The target is the ribosomal silencing factor RsfS from Bacteroidota.

Target sequence: MQGQNKPGDIINCIIEGIKEKKGEEIVKLDLKNLEQAVTDYFIICHANSNRQVDAIADHVEKNLRKQYQEHVLHKEGTSQAEWILLDYANIVVHVFKKDVRNTYKLEELWGDGELTRISDLKEQE

Starting minibinder sequence: MSERDKELFEIFKEALEIAKEEGKSPRERLREVLYLLVRALLNGEYGDDYSAFRKELKEIIRSQ

This is the structural model for those sequences.
Amino acid sequence: MQGQNKPGDIINCIIEGIKEKKGEEIVKLDLKNLEQAVTDYFIICHANSNRQVDAIADHVEKNLRKQYQEHVLHKEGTSQAEWILLDYANIVVHVFKKDVRNTYKLEELWGDGELTRISDLKEQE
Amino acid sequence: MSERDKELFEIFKEALEIAKEEGKSPRERLREVLYLLVRALLNGEYGDDYSAFRKELKEIIRSQ
């Protein structure tokens, strides 16, 4: 993350980008209560097709670059678009195809974190 | 634990060891395992029982 951007602003930009491309079941997992964690936050969502998974991830990346000058450090899964990981250091974004999310249940692997369901917090058109 | 799981976990442990020798922090090492995990799961490289695989993976992660 660029040293001047607040994590909350970056998280909000990610969530709005997901909503704009109709990503579903958006979850924020706060990992800061864990003694050793891979990152501070996971942002997790899903979509129903590989094409939509790719579109969400691409949109999130472009929004962060344009609005906050935040450049992704590492990406995984872009060729298959069944599970795309975008690494922003203290925030890692996961965009799943729905069936892949249900199979692997990433939230349970890191289940000691504090989970917030975003779709329940705020409504937008 | 299946032989596919054992082979995969050896790859993860080797990657962790190399990262540690390179001076990477525990957070950085776990990040690399996360990348490898995504690749392995998408390629179906674990055995038939994902629940058992996940339990063992948790132990590796917690040992960092």

All binding outcomes here are computed from predicted structures, and nothing is measured.

The first variant changes the binder's serine 51 to aspartate and lysine 58 to arginine, both in helix 3. Ser51 has no steady partner, while Lys58 hydrogen-bonds to the backbone of target Glu108 and rests on Leu109. The predicted effect is positive, and this becomes the current lead. Arg58 keeps the hydrogen bond and adds a salt bridge to target Asp112, while Asp51 grazes target Lys105. Both mutations bring opposite charges together, so either could be responsible.

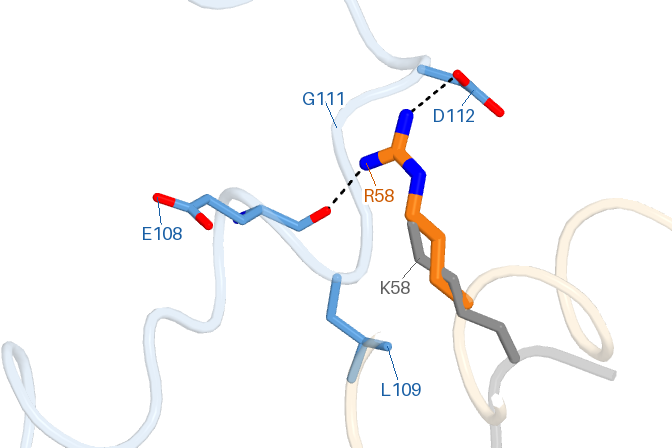
Lysine 58 to arginine near target Glu108, Leu109 and Asp112, with the old side chain gray, the new one orange and target residues blue. Here and below, any dashes link polar atoms that lie close in one sampled model; the description keeps to bonds found in a majority of the models.

Lysine 55 to arginine alters a helix 3 residue with no lasting target contact. The mutation is predicted to be harmless but brings no gain, so it is not kept. Arginine finds no partner either, which probably explains the indifference.

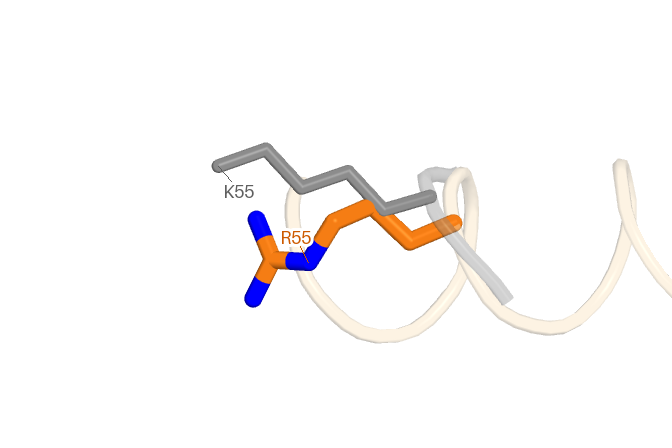
Lysine 55 to arginine, with no target residue near enough to draw.

In helix 2, arginine 27 to glutamine replaces a residue that pairs with target Asp40, bonds to the Ala37 backbone and lies against the target's Val38 and Thr39. The variant ranks about level with the current lead, which stays. Gln27 keeps the packing and hydrogen-bonds to Asp40, suggesting that a neutral polar group suffices here.

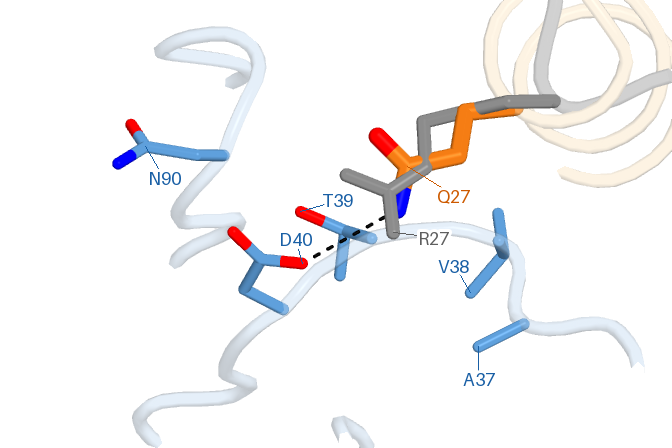
Arginine 27 to glutamine beside target Ala37, Val38, Thr39 and Asp40.

Arginine 27 to lysine revisits that site, together with tyrosine 50 to leucine in helix 3. Tyr50 leans on target Tyr104 and hydrogen-bonds to its backbone. This pair is expected to reduce affinity. Lys27 holds the Asp40 salt bridge but loses target Ala37 and Thr39, and Leu50 trades Tyr104 for target Thr103. Each site gives up a backbone hydrogen bond, and either loss could matter.

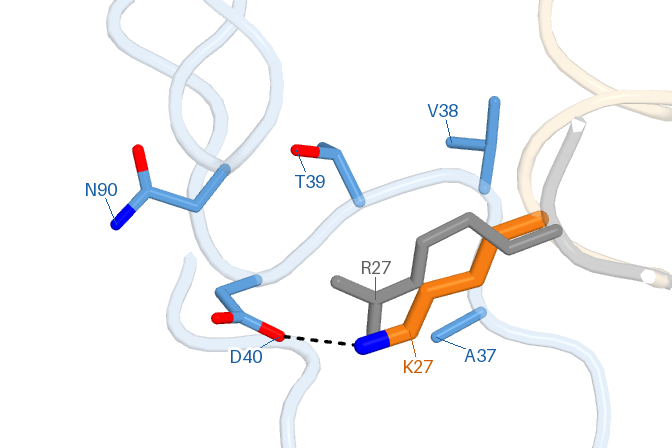
Arginine 27 to lysine beside target Ala37, Val38, Thr39 and Asp40.

Leucine 41 to alanine shortens a helix 2 residue that touches target Trp83 and Tyr104 and bonds to the latter through its backbone. The variant is expected to be a much stronger binder and becomes the current lead. Ala41 still touches both rings, though without the hydrogen bond. Binder Leu37 now reaches Trp83, and binder Leu42 moves from that ring to target Gln80. Leucine may have crowded the two aromatics, whereas a methyl group lets the helix settle against them.

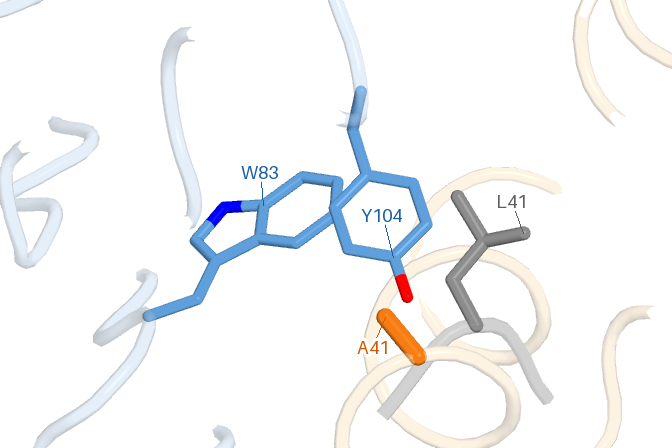
Leucine 41 to alanine against target Trp83 and Tyr104.

Next, tyrosine 50 to isoleucine replaces the ring that packs against target Tyr104 and bonds to its backbone. It ranks far lower. Ile50 touches target Thr103 and Tyr104 without that bond, and binder Arg54 abandons its salt bridge with target Glu108 for the Thr103 backbone. The cost may therefore lie partly in disturbing the neighbor one turn along the helix.

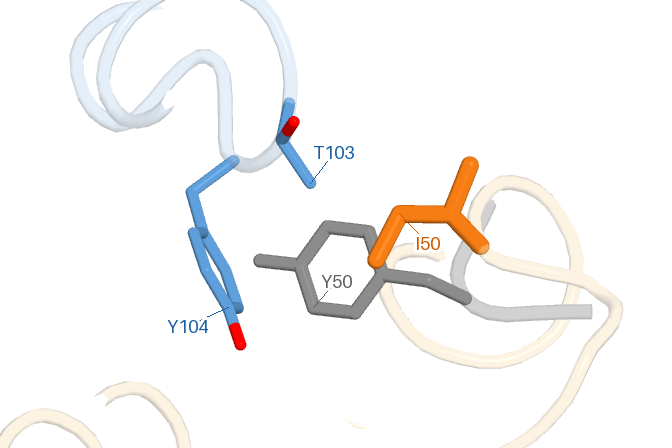
Tyrosine 50 to isoleucine beside target Thr103 and Tyr104.

The same tyrosine 50 to isoleucine mutation, at the contact with target Tyr104, now comes with phenylalanine 9 to leucine, at a helix 1 position with no steady target contact. The combination is predicted to be harmful. Ile50 again touches Tyr104 without a hydrogen bond, and Leu9 stays off the target. The penalty is smaller than for Ile50 alone, but the contacts do not clearly say why.

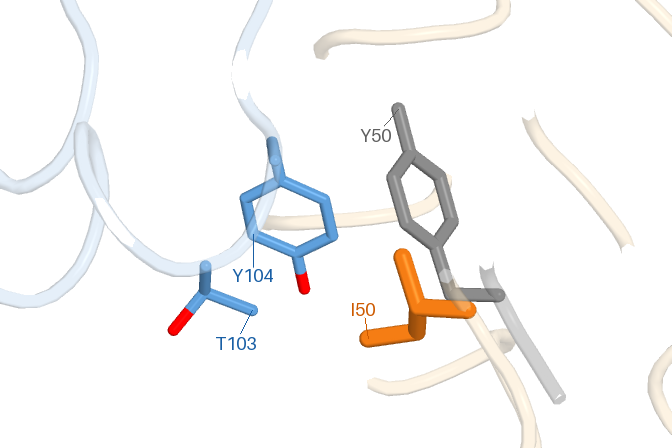
Tyrosine 50 to isoleucine in this double mutant, near target Thr103 and Tyr104.

Three mutations come together: valine 38 to glutamate, arginine 54 to lysine and leucine 57 to isoleucine. The binder's Val38, in helix 2, sits on target Glu76 and Trp83. In helix 3, Arg54 pairs with target Glu108 and touches Lys105 and Leu109, while Leu57 also rests on Leu109. The predicted effect is negative. Lys54 preserves the salt bridge, but Glu38 puts a negative charge beside Glu76, and Ile57 scarcely reaches Leu109. Repulsion and looser packing are both plausible causes.

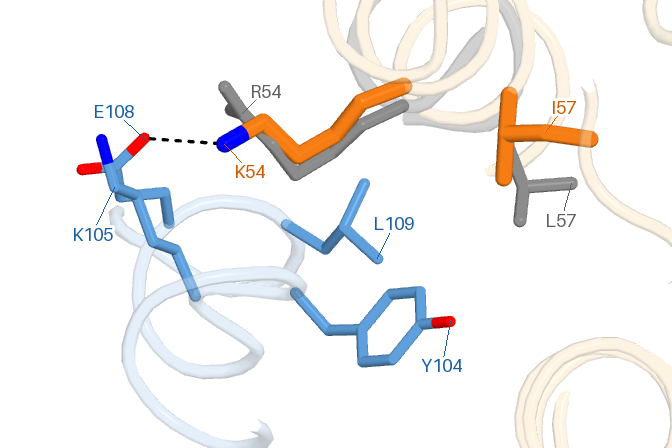
Arginine 54 to lysine and leucine 57 to isoleucine, near target Lys105, Glu108 and Leu109.

Tyrosine 50 to isoleucine is next combined with arginine 54 to asparagine, changing the residues that bond to target Tyr104 and Glu108, respectively. This variant is expected to be a weaker binder. Asn54 takes over the hydrogen bond to the Tyr104 backbone, and Ile50 contacts target Thr103 and Tyr104. However, the Glu108 salt bridge is gone, binder Asp51 sits near that acid, and binder Arg58 loses target Asp112. These electrostatic costs may outweigh the new bonding in this setting.

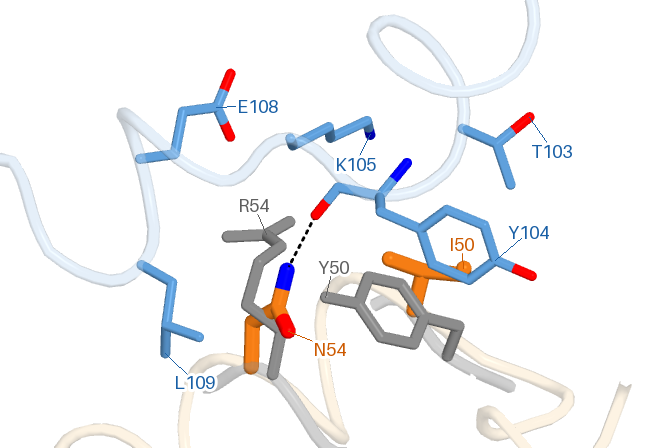
Arginine 54 to asparagine and tyrosine 50 to isoleucine, with target Thr103, Tyr104, Glu108 and Leu109.

Leucine 57 to glutamate and glutamine 64 to histidine alter a residue packed against target Leu109 and the binder's terminal residue, which only brushes target Gln36. The variant ranks far lower. It cannot be placed reliably on the target, so there are no new contacts to interpret. Forcing a charge against Leu109 is the likelier problem, although the mutations are not separated.

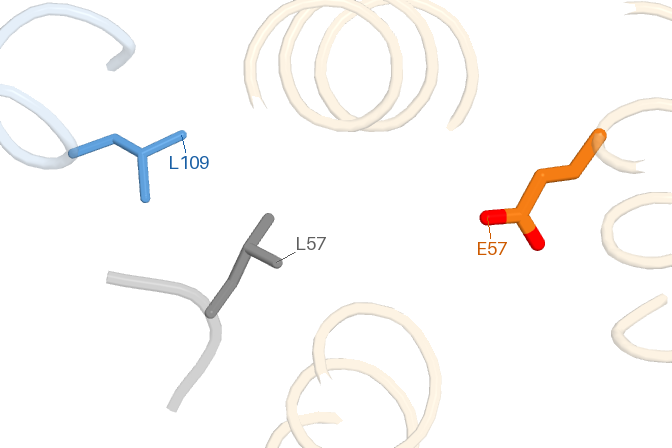
Leucine 57 to glutamate near target Leu109, with the variant superposed on the current lead's pose.

Arginine 54 to methionine exchanges the partner of target Glu108, also in contact with Lys105 and Leu109, for an uncharged chain. This is expected to reduce affinity sharply. Met54 retains only Leu109. Relief from the positive charge of Lys105 apparently cannot repay losing the salt bridge with no polar bond in its place.

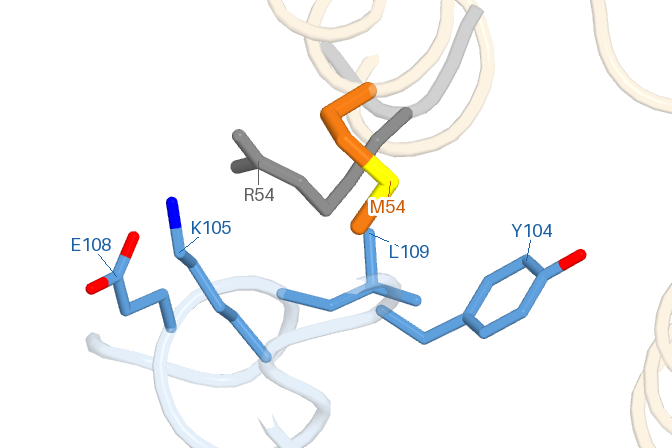
Arginine 54 to methionine among target Tyr104, Lys105, Glu108 and Leu109.

Another variant combines tyrosine 35 to histidine, valine 38 to isoleucine and arginine 58 to leucine. Tyr35, in helix 2, lies on target His74 and Leu85 and hydrogen-bonds to Asp87. Binder Val38 touches target Glu76 and Trp83, and Arg58 engages target Glu108, Leu109 and Asp112. The predicted effect is strongly negative. His35 keeps the tyrosine's contacts, Ile38 trades Glu76 for Leu85, and Leu58 retains only Leu109. The lost polar bonds at 58 are one suspect, but the helix 2 mutations may also contribute, since binder Leu34 loses target His94.

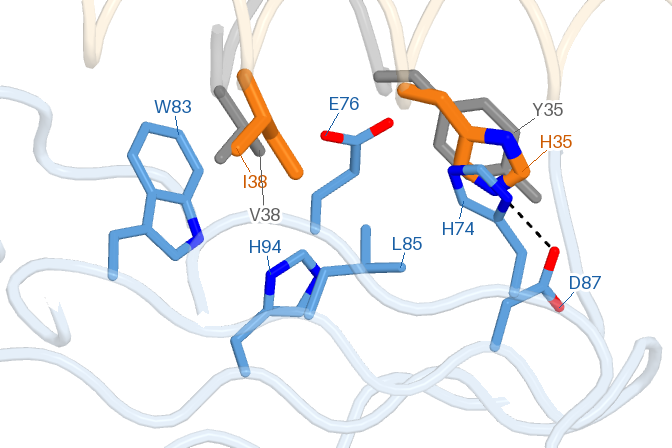
Tyrosine 35 to histidine and valine 38 to isoleucine, facing target His74, Glu76, Trp83, Leu85 and Asp87.

Arginine 31 to leucine, arginine 58 to glutamate and arginine 62 to lysine all involve salt bridges. Arg31, in helix 2, pairs with target Asp87 and bonds to the Ala89 backbone, while the other two pair with target Asp112. The set is predicted to be very harmful. Leu31 touches only the target's Val38, Glu58 skims target Glu108 and Leu109, and Lys62 just reaches target Gln36. Leaving both aspartates without these partners probably accounts for the drop, though no single mutation can be blamed.

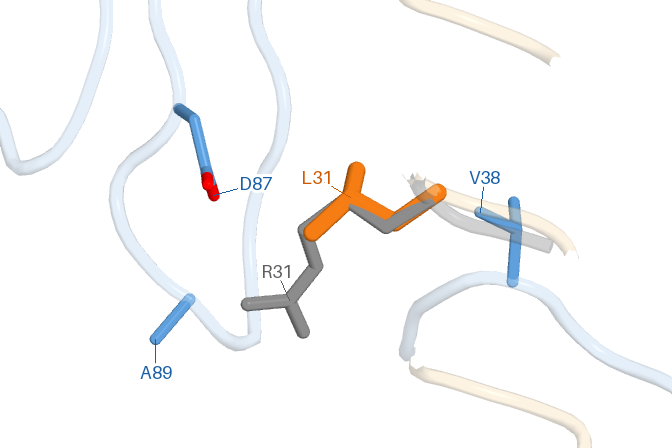
Arginine 31 to leucine beside target Val38, Asp87 and Ala89.

Arginine 54 to asparagine is then made alone, at the position contacting target Lys105, Glu108 and Leu109. A much weaker binder is expected. Asn54 touches only Leu109 and makes no bond to the target's Tyr104 backbone, perhaps because binder Tyr50 still occupies that site. As with methionine, nothing replaces the salt bridge.

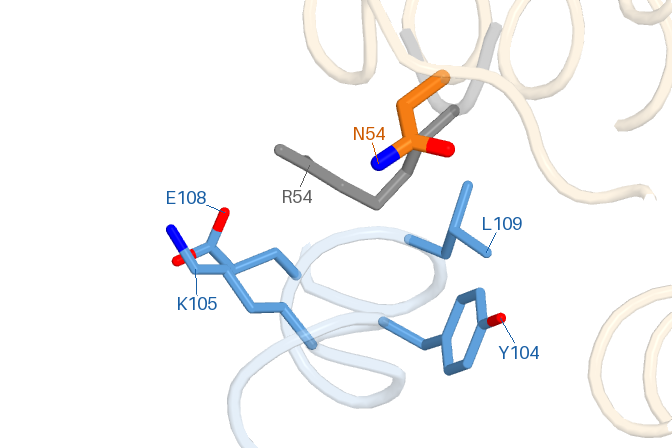
Arginine 54 to asparagine among target Tyr104, Lys105, Glu108 and Leu109.

Proline 26 to valine now joins tyrosine 50 to isoleucine and arginine 54 to asparagine. Pro26, early in helix 2, touches target Gln36, while Tyr50 and Arg54 bond to target Tyr104 and Glu108. Together they are expected to enhance affinity, and all three enter the current lead. Val26 keeps Gln36, Ile50 rests on target Tyr104 and Lys105, and Asn54 bonds to the Tyr104 backbone. The backbones of binder Ala41 and Tyr46 also bond to Tyr104.

Since Ile50 with Asn54 ranks lower without it, Val26 makes the difference in this background. The double mutant loses the Gln36 contact, so valine may help seat that end of the binder while the network around Tyr104 forms.

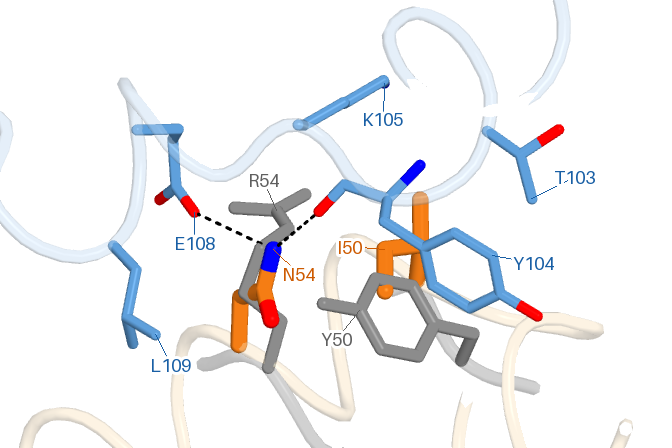
Arginine 54 to asparagine and tyrosine 50 to isoleucine in the triple mutant, with target Tyr104, Lys105, Glu108 and Leu109.

Valine 26 to tryptophan enlarges the residue lying against target Gln36. The variant ranks far below the current lead. Trp26 finds no stable contact, binder Leu34 loses the target's Val38, and binder Leu42 loses target Gln80. The indole is probably too bulky for this spot and unsettles helix 2.

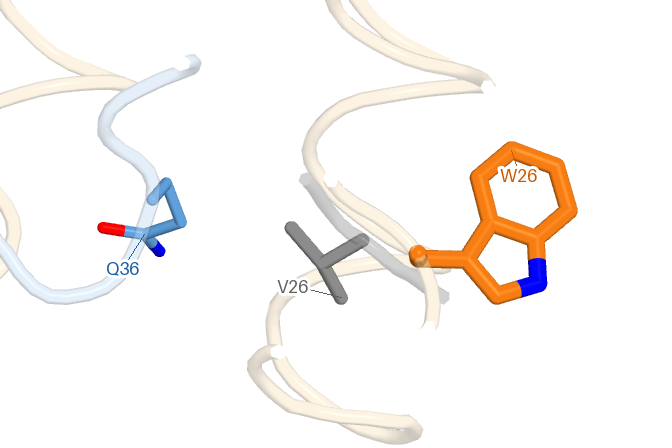
Valine 26 to tryptophan near target Gln36.

Valine 38 to isoleucine, alanine 41 to leucine and arginine 58 to leucine are made together. Binder Val38 and Ala41 between them cover target Glu76, Trp83 and Tyr104, and Arg58 bonds to the backbone of target Glu108. The predicted effect is large and negative. The binder shifts: Leu41 lacks the backbone bond to Tyr104, Leu58 has no steady contact, and Leu34 leaves the target's Val38, Phe42 and His94. Added bulk near Trp83 may lever helix 2 away, consistent with the earlier gain from alanine, although Leu58 could share the blame.

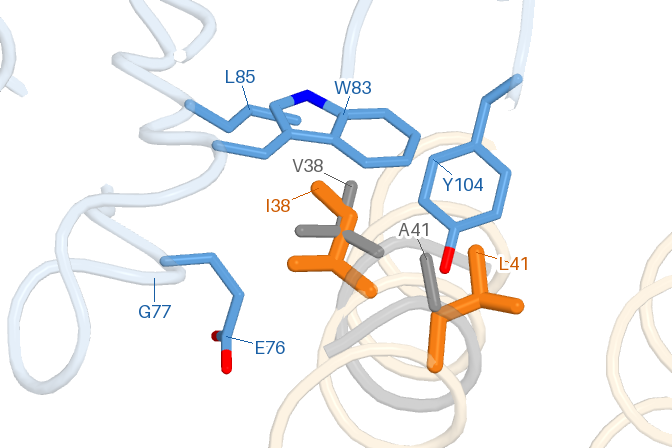
Valine 38 to isoleucine and alanine 41 to leucine, facing target Glu76, Trp83, Leu85 and Tyr104.

Tyrosine 35 to glutamine is paired with isoleucine 50 to proline. Tyr35 spans target His74, Glu76, Leu85 and Asp87, hydrogen-bonding to the last, and Ile50 touches target Tyr104 and Lys105. This is expected to reduce affinity greatly. Gln35 keeps only His74, Pro50 touches only target Thr103, and binder Ala41 loses its bond to Tyr104. Both patches thin out, and proline may also distort helix 3.

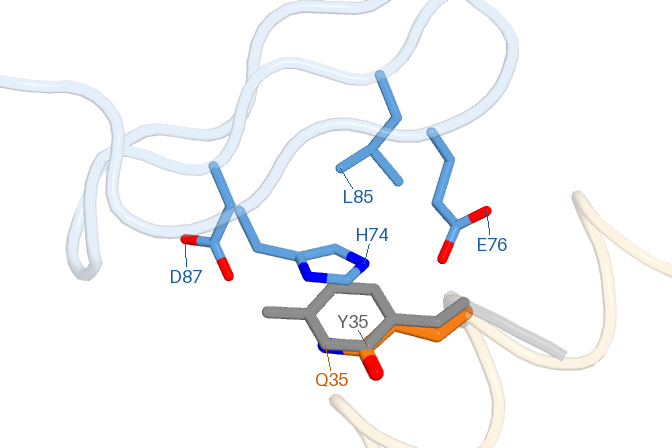
Tyrosine 35 to glutamine facing target His74, Glu76, Leu85 and Asp87.

The best design overall carries proline 26 to valine, leucine 41 to alanine, tyrosine 50 to isoleucine, serine 51 to aspartate, arginine 54 to asparagine and lysine 58 to arginine. It ranks far higher than the start, and its interface is predicted with confidence.

Final sequence: MSERDKELFEIFKEALEIAKEEGKSVRERLREVLYLLVRAALNGEYGDDIDAFNKELREIIRSQ

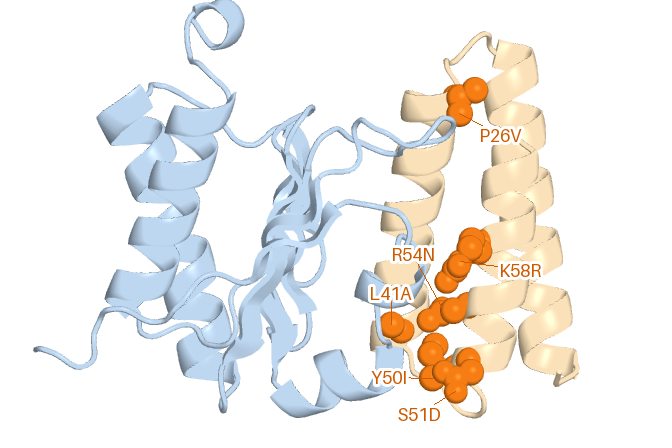
The final complex, with the target pale blue, the binder pale orange and side chains that differ from the start as orange spheres.

Against RsfS, the predictions favor a closely seated helix 2 with a hydrophobic middle. Binder Leu30 and Leu34 cover the target's Val38, with Leu34 extending to Phe42, Leu85, His94 and Trp110, and the ring of binder Tyr35 spans target His74 and Asp87. Compact side chains are preferred at binder positions 26, 38 and 41, most clearly alanine at 41 against target Trp83 and Tyr104. From helix 3, Leu57 and Ile61 supply nonpolar contacts to target Leu109 and Trp110.

Around this core, the predictions favor complementary charges: binder Arg27, Arg31, Arg39 and Arg62 meet target Asp40, Asp87, Glu76 and Asp112, respectively, though glutamine also serves at 27. Binder Asp51 pairs with target Lys105, and Arg58 holds the target's Glu108 backbone. Every lead also bonds to the backbone of target Tyr104, through either Tyr50 or Asn54, the latter favored only alongside Ile50 and Val26. The models argue against bulk at 26 or 41, acids facing target Glu76 or Leu109, proline at 50, and removing a polar anchor without supplying another.